Engineer: The target is methylated-DNA--[protein]-cysteine S-methyltransferase from Catenovulum.

Target sequence: MRPIAQAIIMTPIGKIAVMNTEQALTQIDLQAQSVPYQLAAANSLTSIIVEQINAYFAKEIETFELPIDVKGTQFQEKVWRALGDIPFGKCLTYGELATHIETSARAIGGACRNNPIPIVIPCHRIVAANGIGGYSGQWRLGRKVDIKRWLLKHEQSEERQSR

Starting binder: MKYLKRVKYLVELKKESEDPEDIPLFLLQILLVIVSGLASDRSKVSEWVELAKEAFENKDRKSFKELFKELIKFAETEEEKKLLNEIFKAVQQ

Co-folded model of the target and the binder:
């Protein structure tokens, strides 16, 4: 049974579903389906999450200040924490991160595929040595595979960078 | 007037949408940003949020339009009012 989304957000990469408890963001689904939508209360965490996601896509913020609670294996959580240290507009290769936390590039890729809150945990900032690589289990249809390219381009935007 | 930049972003995103069934969600998102940006009176915020939610649940574009017109009345500067009117016109396209 799929979790009920607290919000569905229209973004340049499509509809995004947000799941959160009263205390923390727990899941972002980049393939939002027709799920029940609940309008967030004015002072709920959902409203704060939606605000920051909108601000990110509108080029108003580069970092998220959100409580998160994601559950995975000890290894997955180690990778997700390390991903969180990669700054906006910067990239690492799978090999570079693998060296930093003493594991293999293949293992990094597996953890990225299982990232429960993409965008906020920035797995899109990990790239292959010779290109962008795949993204978190997205379909290989052109538009779906393009989410990672879109996010990287967005973070390299002329408005925020001297290029 | 940070909220106006975000509203303009959402309006442009709405123009790029290929699915007319998404329009009520776009209108809801736009209205909530405007309500948050305009609100010096917190009692009005709750009222406007409930009206927007009702319009969304009923997929009622007329109700969204009426709420837009009401919100423009609460703009405090001529610049803000002018920009909200421009947004209102763009949303109706």
């Amino acid at each position: 049974m799929r979790p009920i989304a607290q919000a569905i957000i229209m973004t340049p990469i499509g509809k995004i579903a947000v799941m959160n408890t009263e205390q923390a963001l727990t899941q972002i689904d980049l393939q939002a389906q027709s799920v029940p939508y609940q309008l967030a209360a004015a002072n709920s965490l959902t409203s704060i999450i939606v605000e920051q996601i909108n601000a990110y896509f509108a080029k108003e913020i580069e970092t998220f200040e959100l409580p998160i609670d994601v559950k995975g294996t000890q290894f997955q959580e180690k990778v997700w924490r390390a991903l969180g240290d990669i700054p906006f507009g910067k990239c690492l290769t799978y090999g570079e991160l693998a060296t930093h936390i003493e594991t293999s590039a293949r293992a990094i890729g597996g953890a990225c595929r299982n990232n429960p809150i993409p965008i906020v945990i920035p797995c899109h900032r990990i790239v292959a040595a010779n290109g962008i690589g795949g993204y978190s289990g997205q379909w290989r249809l052109g538009r779906k595979v393009d989410i990672k390219r879109w996010l990287l381009k967005h973070e390299q935007s002329e408005e925020r960078q001297s290029r | 007037m940070k909220y106006l930049k975000r509203v303009k972003y959402l309006v442009e995103l709405k123009k790029e949408s290929e699915d007319p069934e998404d329009i009520p969600l776009f209108l809801l998102q736009i209205l909530l940003v405007i309500v948050s940006g305009l609100a010096s009176d917190r009692s009005k915020v709750s009222e406007w949020v409930e009206l927007a939610k009702e319009a969304f649940e009923n997929k009622d574009r007329k109700s969204f339009k009426e709420l837009f017109k009401e919100l423009i009345k609460f703009a405090e500067t001529e610049e803000e009012k002018k920009l909200l009117n421009e947004i209102f016109k763009a949303v109706q396209q």

All structures and binding effects here are computed predictions, not laboratory measurements.

Does R6S/L13K weaken the binder's interaction with the target?

Analyst: Yes, predicted binding is far weaker, so the starting design remains the running best. There, binder Arg6 forms salt bridges with target Glu51 and Glu60, while binder Leu13 rests against target Met10, Thr11 and Pro12. The variant cannot be placed reliably. Losing the bridges or putting a charge on that largely nonpolar patch could be responsible.

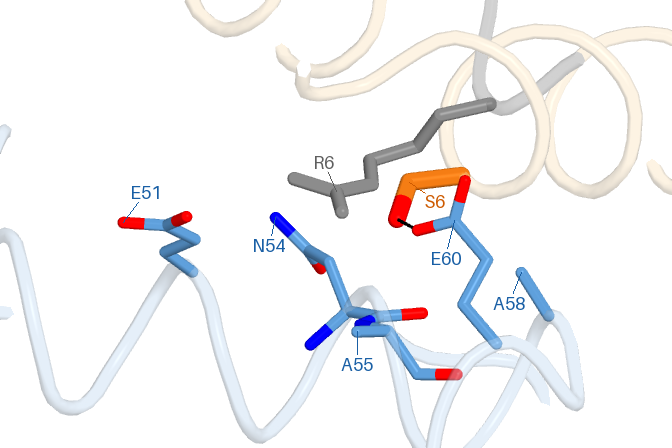
R6S near target Glu51, Asn54 and Glu60, with the old side chain gray, the new one orange and target residues blue. Throughout, dashed lines are the polar contacts of just the one model drawn; the text follows the consensus of the predictions, so the two can differ.

Engineer: True or false: relative to the running best, L13F/D22A/F56T would favor binding.

Analyst: False; it is predicted to disfavor binding strongly, and no dependable pose emerges. D22A removes a salt bridge to target Lys15, F56T takes a ring away from target Tyr37, and L13F may crowd the target's Pro12 loop. Their effects cannot be separated.

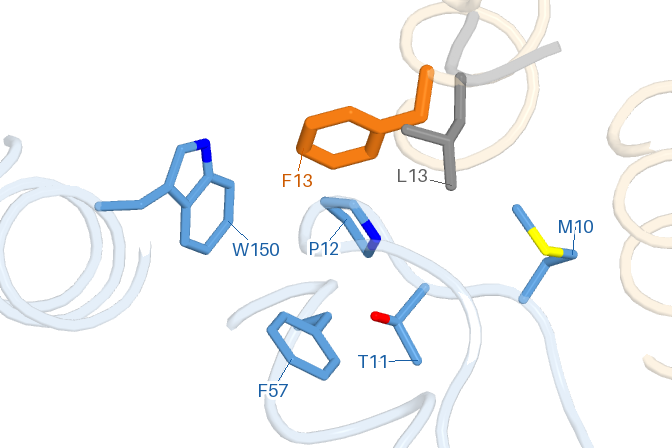
L13F beside target Met10, Thr11 and Pro12.

Engineer: Describe the binding consequence of L25F.

Analyst: Improvement, as predicted binding goes, making this the running best. Binder Leu25 touches target Ile8 and Met10, whereas phenylalanine reaches target Ile9, Met10 and Tyr37. The broader ring probably covers this hydrophobic surface better. Binder Asp22 also trades its bridge to target Lys15 for a hydrogen bond to target Tyr37.

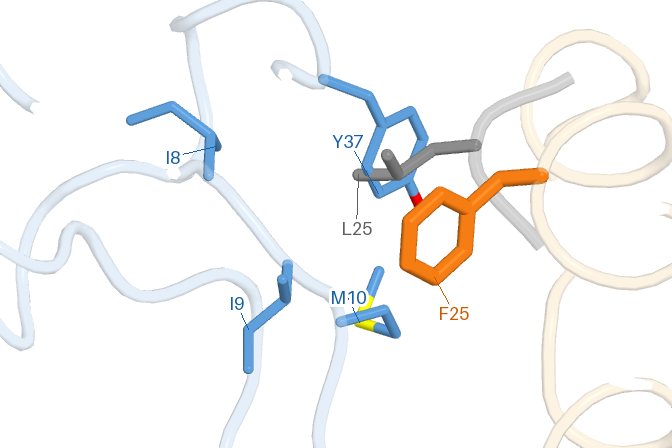
L25F with target Ile8, Ile9, Met10 and Tyr37.

Engineer: Does F25L/L28A/W48F weaken the interaction?

Analyst: No, the modelled interaction is essentially unaffected, and the running best stands. Binder Leu25 keeps target Met10 and Tyr37 but loses Ile9, binder Ala28 still meets target Leu39, and binder position 48 makes no lasting contact either way. The other edits may offset the loss of the ring.

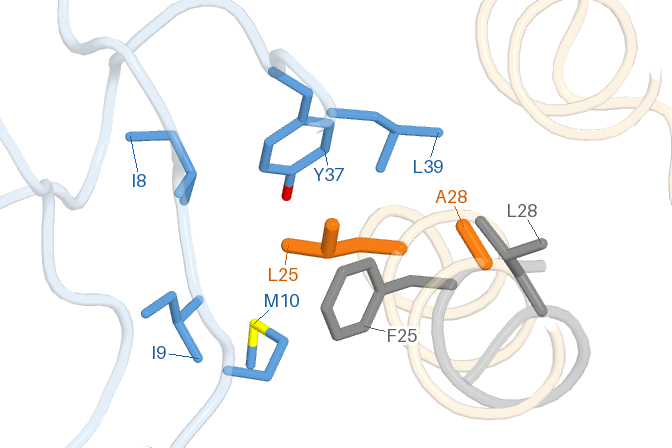
F25L/L28A near target Met10, Tyr37 and Leu39.

Engineer: True or false: K5P/Y9E/L28I would favor binding.

Analyst: False; expected binding falls sharply, with no trustworthy pose. In the running best, binder Lys5 hydrogen-bonds to the backbone of target Lys59, and binder Tyr9 lies against target Pro12, Phe57 and Ala58. Proline may disrupt the first helix, and glutamate probably suits that nonpolar patch poorly.

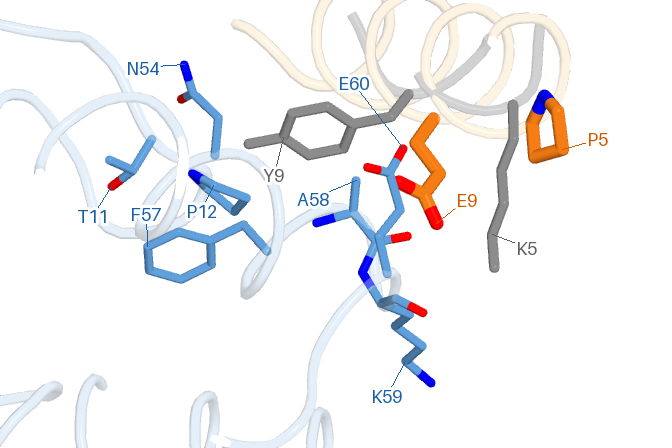
K5P/Y9E laid onto the earlier design's pose, near target Pro12, Ala58 and Glu60.

Engineer: What does F25L/K53E do to binding?

Analyst: Decline, a large one in the prediction. Binder Lys53 normally leans on target Leu39, but this variant has no reliable placement. Since F25L is tolerated alongside L28A/W48F, the new negative charge is a suspect, though it is not isolated.

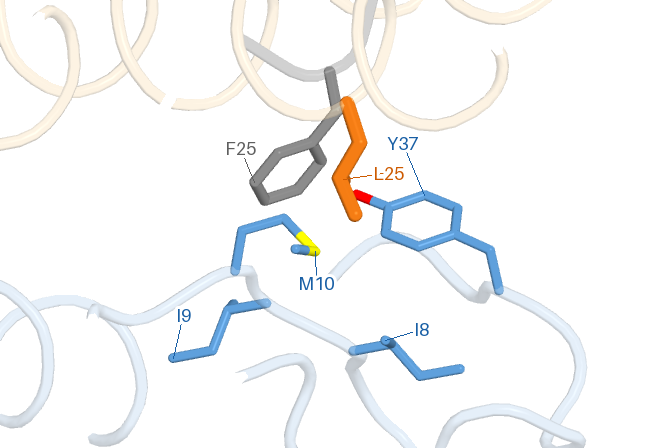
F25L beside target Ile9, Met10 and Tyr37.

Engineer: Does E21Q weaken the interaction?

Analyst: Yes, it weakens the predicted interaction. Binder Glu21 only grazes target Tyr37, and glutamine makes no persistent contact. Elsewhere, binder Phe56 loses target Leu39 while binder Asp22 gains target Met10. The charge may help position the second helix, but the contacts offer little explanation.

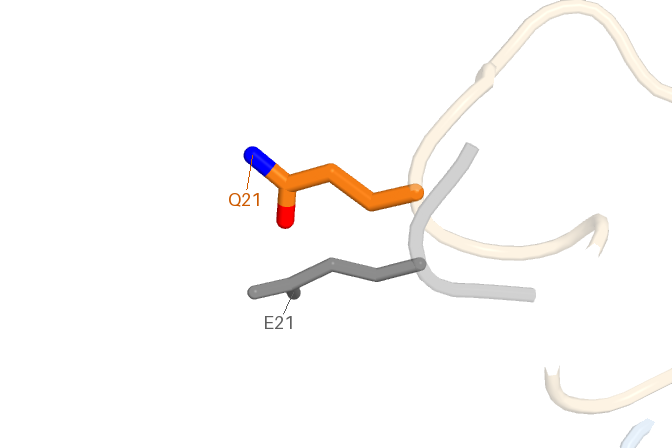
E21Q, with no target residue near enough to draw.

Engineer: True or false: Y9V/P24I/L28A would favor binding.

Analyst: True, by a large predicted margin, and it becomes the running best. Binder Val9 keeps target Pro12 and Ala58 but gives up Phe57, binder Ala28 stays on target Leu39, and binder Ile24, like the proline, has no steady contact. The binder shifts, gaining hydrogen bonds from its Arg42 and Ser46 to target Asn43 and from its Arg6 to target Glu60. Smaller side chains may let it settle, and replacing proline may steady the second helix, but no single edit earns the credit.

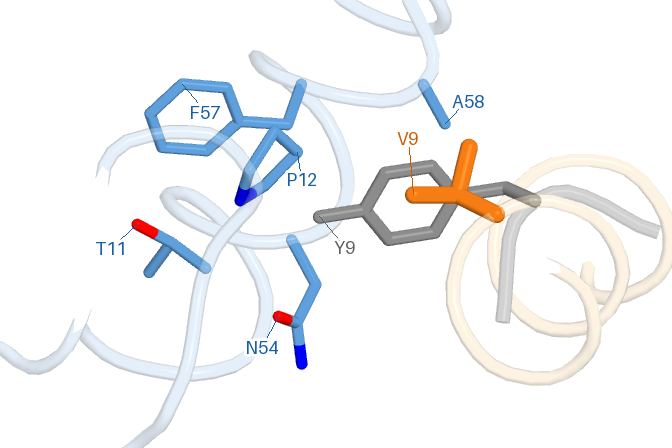
Y9V near target Pro12, Phe57 and Ala58.

Engineer: Give a verdict on the effect of V49H/K53Q.

Analyst: Improvement, according to the prediction, so both edits carry forward. Binder Val49 touches only target Ala42, while histidine also meets target Ala41 and hydrogen-bonds to the Ala40 backbone. Binder Gln53 merely brushes target Leu39, where lysine packs. A polar ring plausibly suits this loop, whose small alanines leave the backbone accessible, though either edit could contribute.

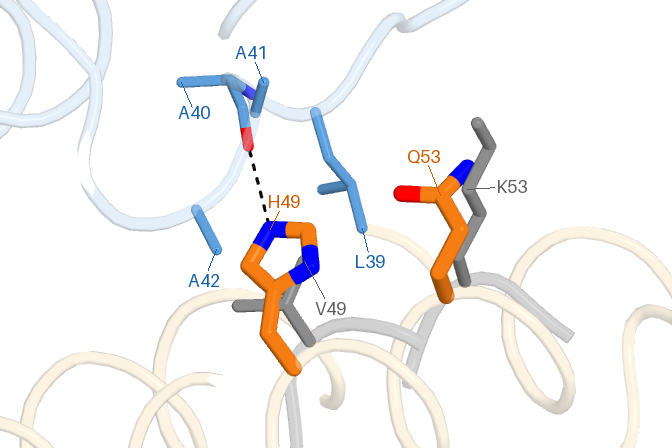
V49H/K53Q along target Leu39, Ala40, Ala41 and Ala42.

Engineer: Does K2R weaken the interaction?

Analyst: No, computed binding is about the same, and the edit is not kept. Either side chain only skims target Glu60, so exchanging positive charges at this edge probably matters little.

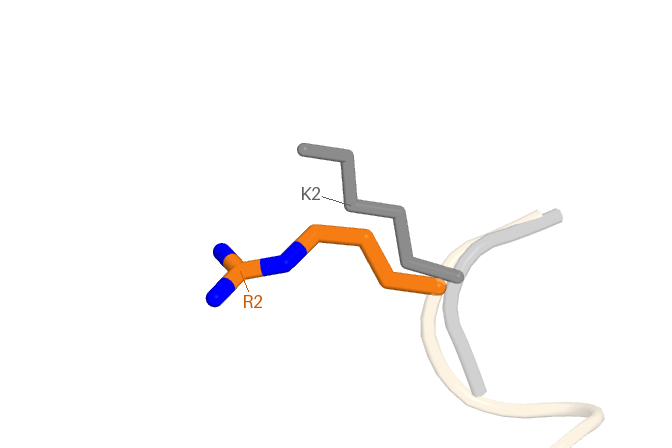
K2R, with no target residue close enough to show.

Engineer: True or false: K2R/R6I/A52V would favor binding.

Analyst: False; predicted binding hardly changes, and the running best stays. Binder Ile6 loses the bridges to target Glu51 and Glu60 but retains packing against target Asn54, Ala55 and Ala58. Binder Lys5 now bridges to target Glu60, and binder Arg2 rests against it, which may compensate. Binder Val52 has no regular contact.

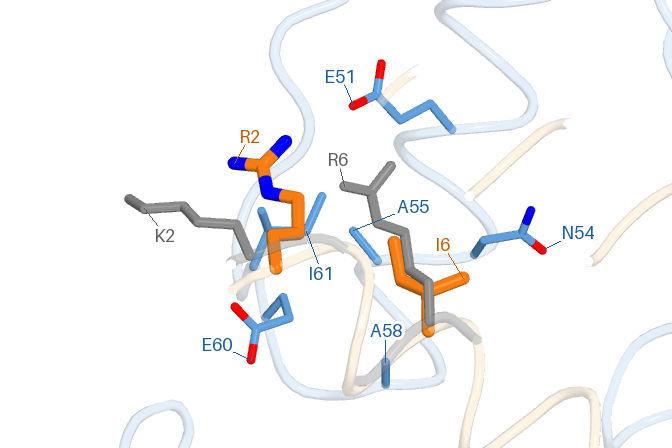
K2R/R6I with target Glu51, Asn54, Ala55 and Glu60.

Engineer: Sum up E21V/V33N/Q53M.

Analyst: Decline, in modelled binding. Binder Val21 gains packing against target Tyr37 and binder Met53 against target Ala41, while binder position 33 stays marginal. However, binder Ser46 loses its hydrogen bond to target Asn43. Removing the charge at binder position 21, as E21Q also does, may outweigh the added packing.

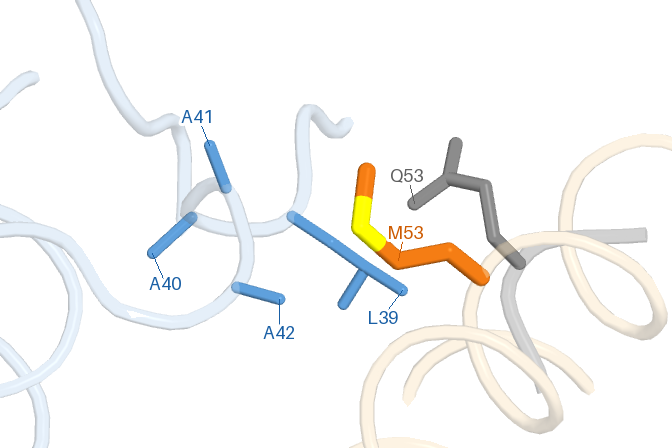
Q53M beside target Leu39 and Ala41.

Engineer: Does F26M/S46Y weaken the interaction?

Analyst: No, it is predicted to be essentially unaffected, and neither edit is retained. Binder Met26 covers target Met10 as phenylalanine does. Binder Tyr46 replaces serine's hydrogen bond to target Asn43 with packing against target Ala42, possibly an even trade.

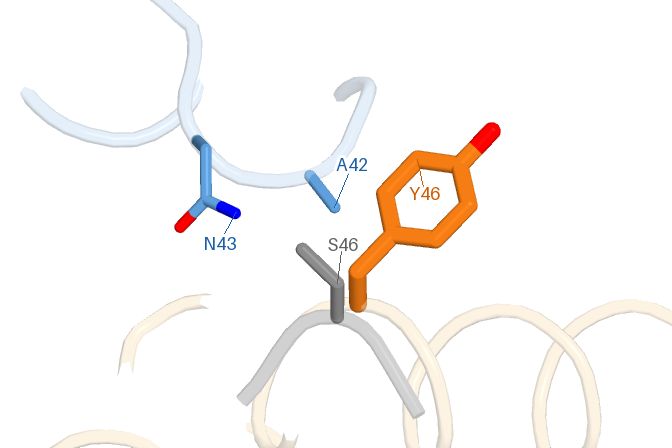
S46Y near target Ala42 and Asn43.

Engineer: True or false: K2R/E21D/V45E would favor binding.

Analyst: False; expected binding stays level, leaving the running best in place. Binder Asp21 preserves the negative charge and touches target Tyr37 more fully. Binder Arg2 remains peripheral, and V45E loses only a faint contact with target Asn43.

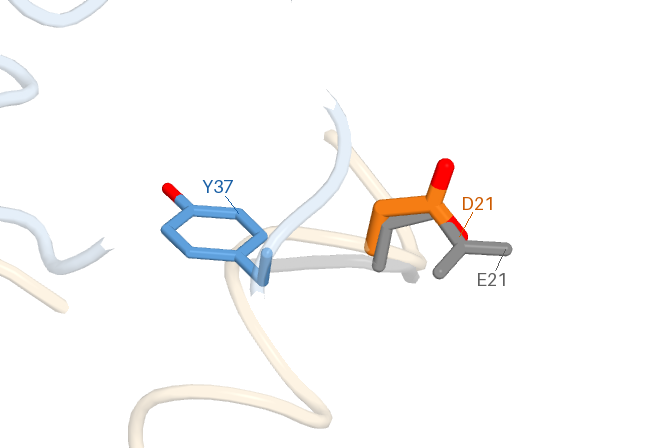
E21D beside target Tyr37.

Engineer: Describe the binding consequence of S36N.

Analyst: None, by prediction, so it is not adopted. Binder Ser36 has no stable contact, and asparagine just reaches target Glu51, apparently too lightly to matter.

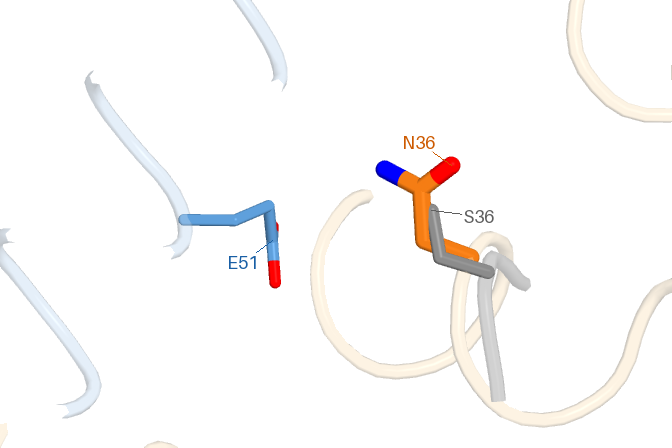
S36N near target Glu51.

Engineer: Does K5R/R6E/L13K weaken the interaction?

Analyst: Yes, the computed interaction is much weaker, despite new hydrogen bonds from binder Arg5 to the backbone of target Ala58 and Arg160. Binder Glu6 loses the bridges to target Glu51 and Glu60 and may repel both. Binder Lys13 keeps target Pro12 but loses Thr11, and binder Val9 leaves target Pro12. Misplaced charge at either site could explain the drop.

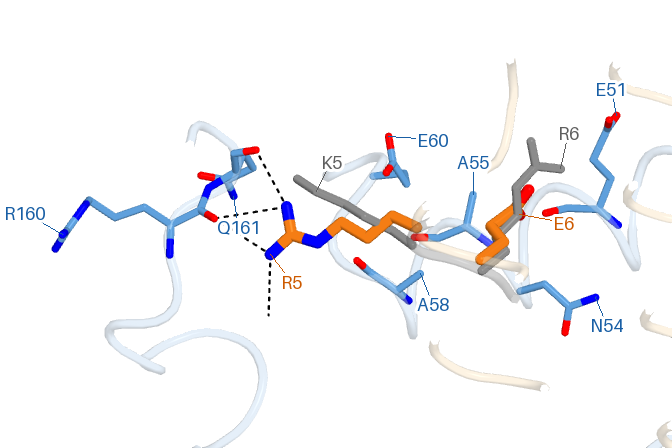
K5R/R6E with target Glu51, Ala58, Glu60 and Arg160.

Engineer: True or false: L13K/A28V/Q29Y would favor binding.

Analyst: False; it heavily disfavors predicted binding, and the pose is uncertain. Lysine again replaces the leucine against target Thr11 and Pro12, a recurring suspect. Extra bulk from A28V near target Leu39 or Q29Y near target Val50 could also interfere.

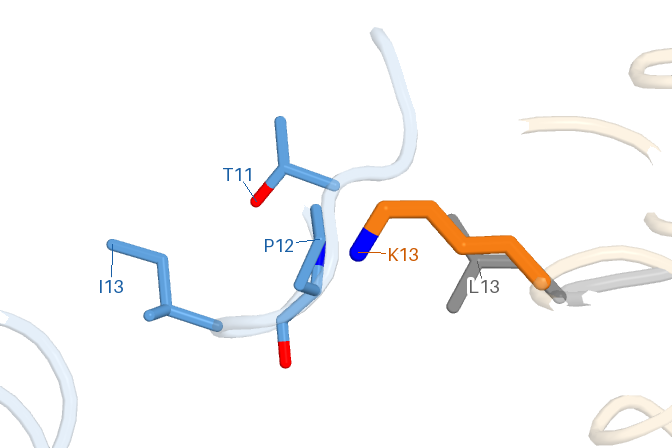
L13K laid onto the earlier design's pose, by target Thr11, Pro12 and Ile13.

Engineer: What is the effect of D22Y?

Analyst: Decline, in predicted binding. Binder Asp22 hydrogen-bonds to target Tyr37. Tyrosine loses that bond and spreads over target Met10, Tyr37 and Leu141, while binder Phe25 and Phe26 both lose target Met10. The new ring seems to displace useful packing.

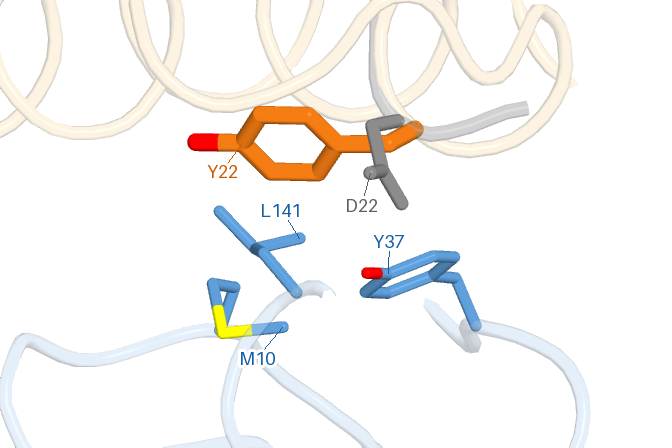
D22Y among target Met10, Tyr37 and Leu141.

Engineer: Which design is best overall?

Analyst: The one combining L25F, Y9V/P24I/L28A and V49H/K53Q, which is predicted to bind far better than the start, with a confidently modelled interface.

Final binder: MKYLKRVKVLVELKKESEDPEDIIFFLAQILLVIVSGLASDRSKVSEWHELAQEAFENKDRKSFKELFKELIKFAETEEEKKLLNEIFKAVQQ

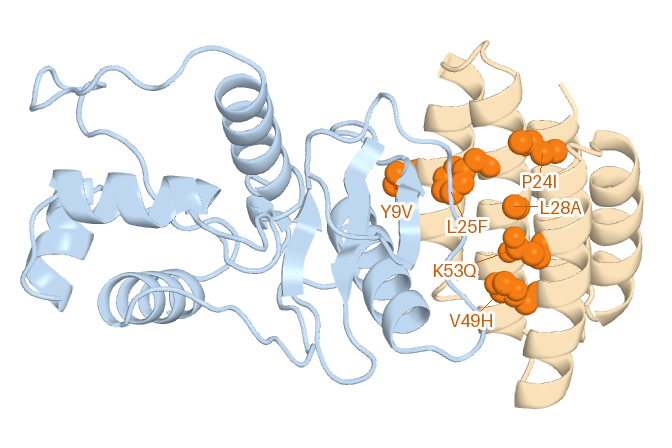
The final complex, with the target pale blue, the binder pale orange and side chains that differ from the start as orange spheres.

Engineer: What does this target want from a binder?

Analyst: The predictions favor a hydrophobic center: binder Leu13 against target Thr11 and Pro12, and binder Phe25, Phe26 and Phe56 across target Ile9, Met10, Tyr37 and Leu39. Methionine also appears acceptable at binder position 26. Small nonpolar side chains at binder positions 9 and 28, with isoleucine replacing proline at 24, are favored as a set.

Around that center, they favor polar partners: binder Asp22 for target Tyr37, binder His49 (introduced with Gln53) for the target's alanine loop, and an acidic residue at binder position 21. Positive charge near target Glu60 seems useful, whether from binder Arg6 or its neighbors. Binder position 46 can offer either a hydrogen bond or packing.

They argue against tyrosine at binder position 22 and against neutralizing 21. With less certainty, because these edits only occur in combinations, they also disfavor replacing binder Leu13, putting proline in the first helix, or placing glutamate at binder positions 6, 9 or 53.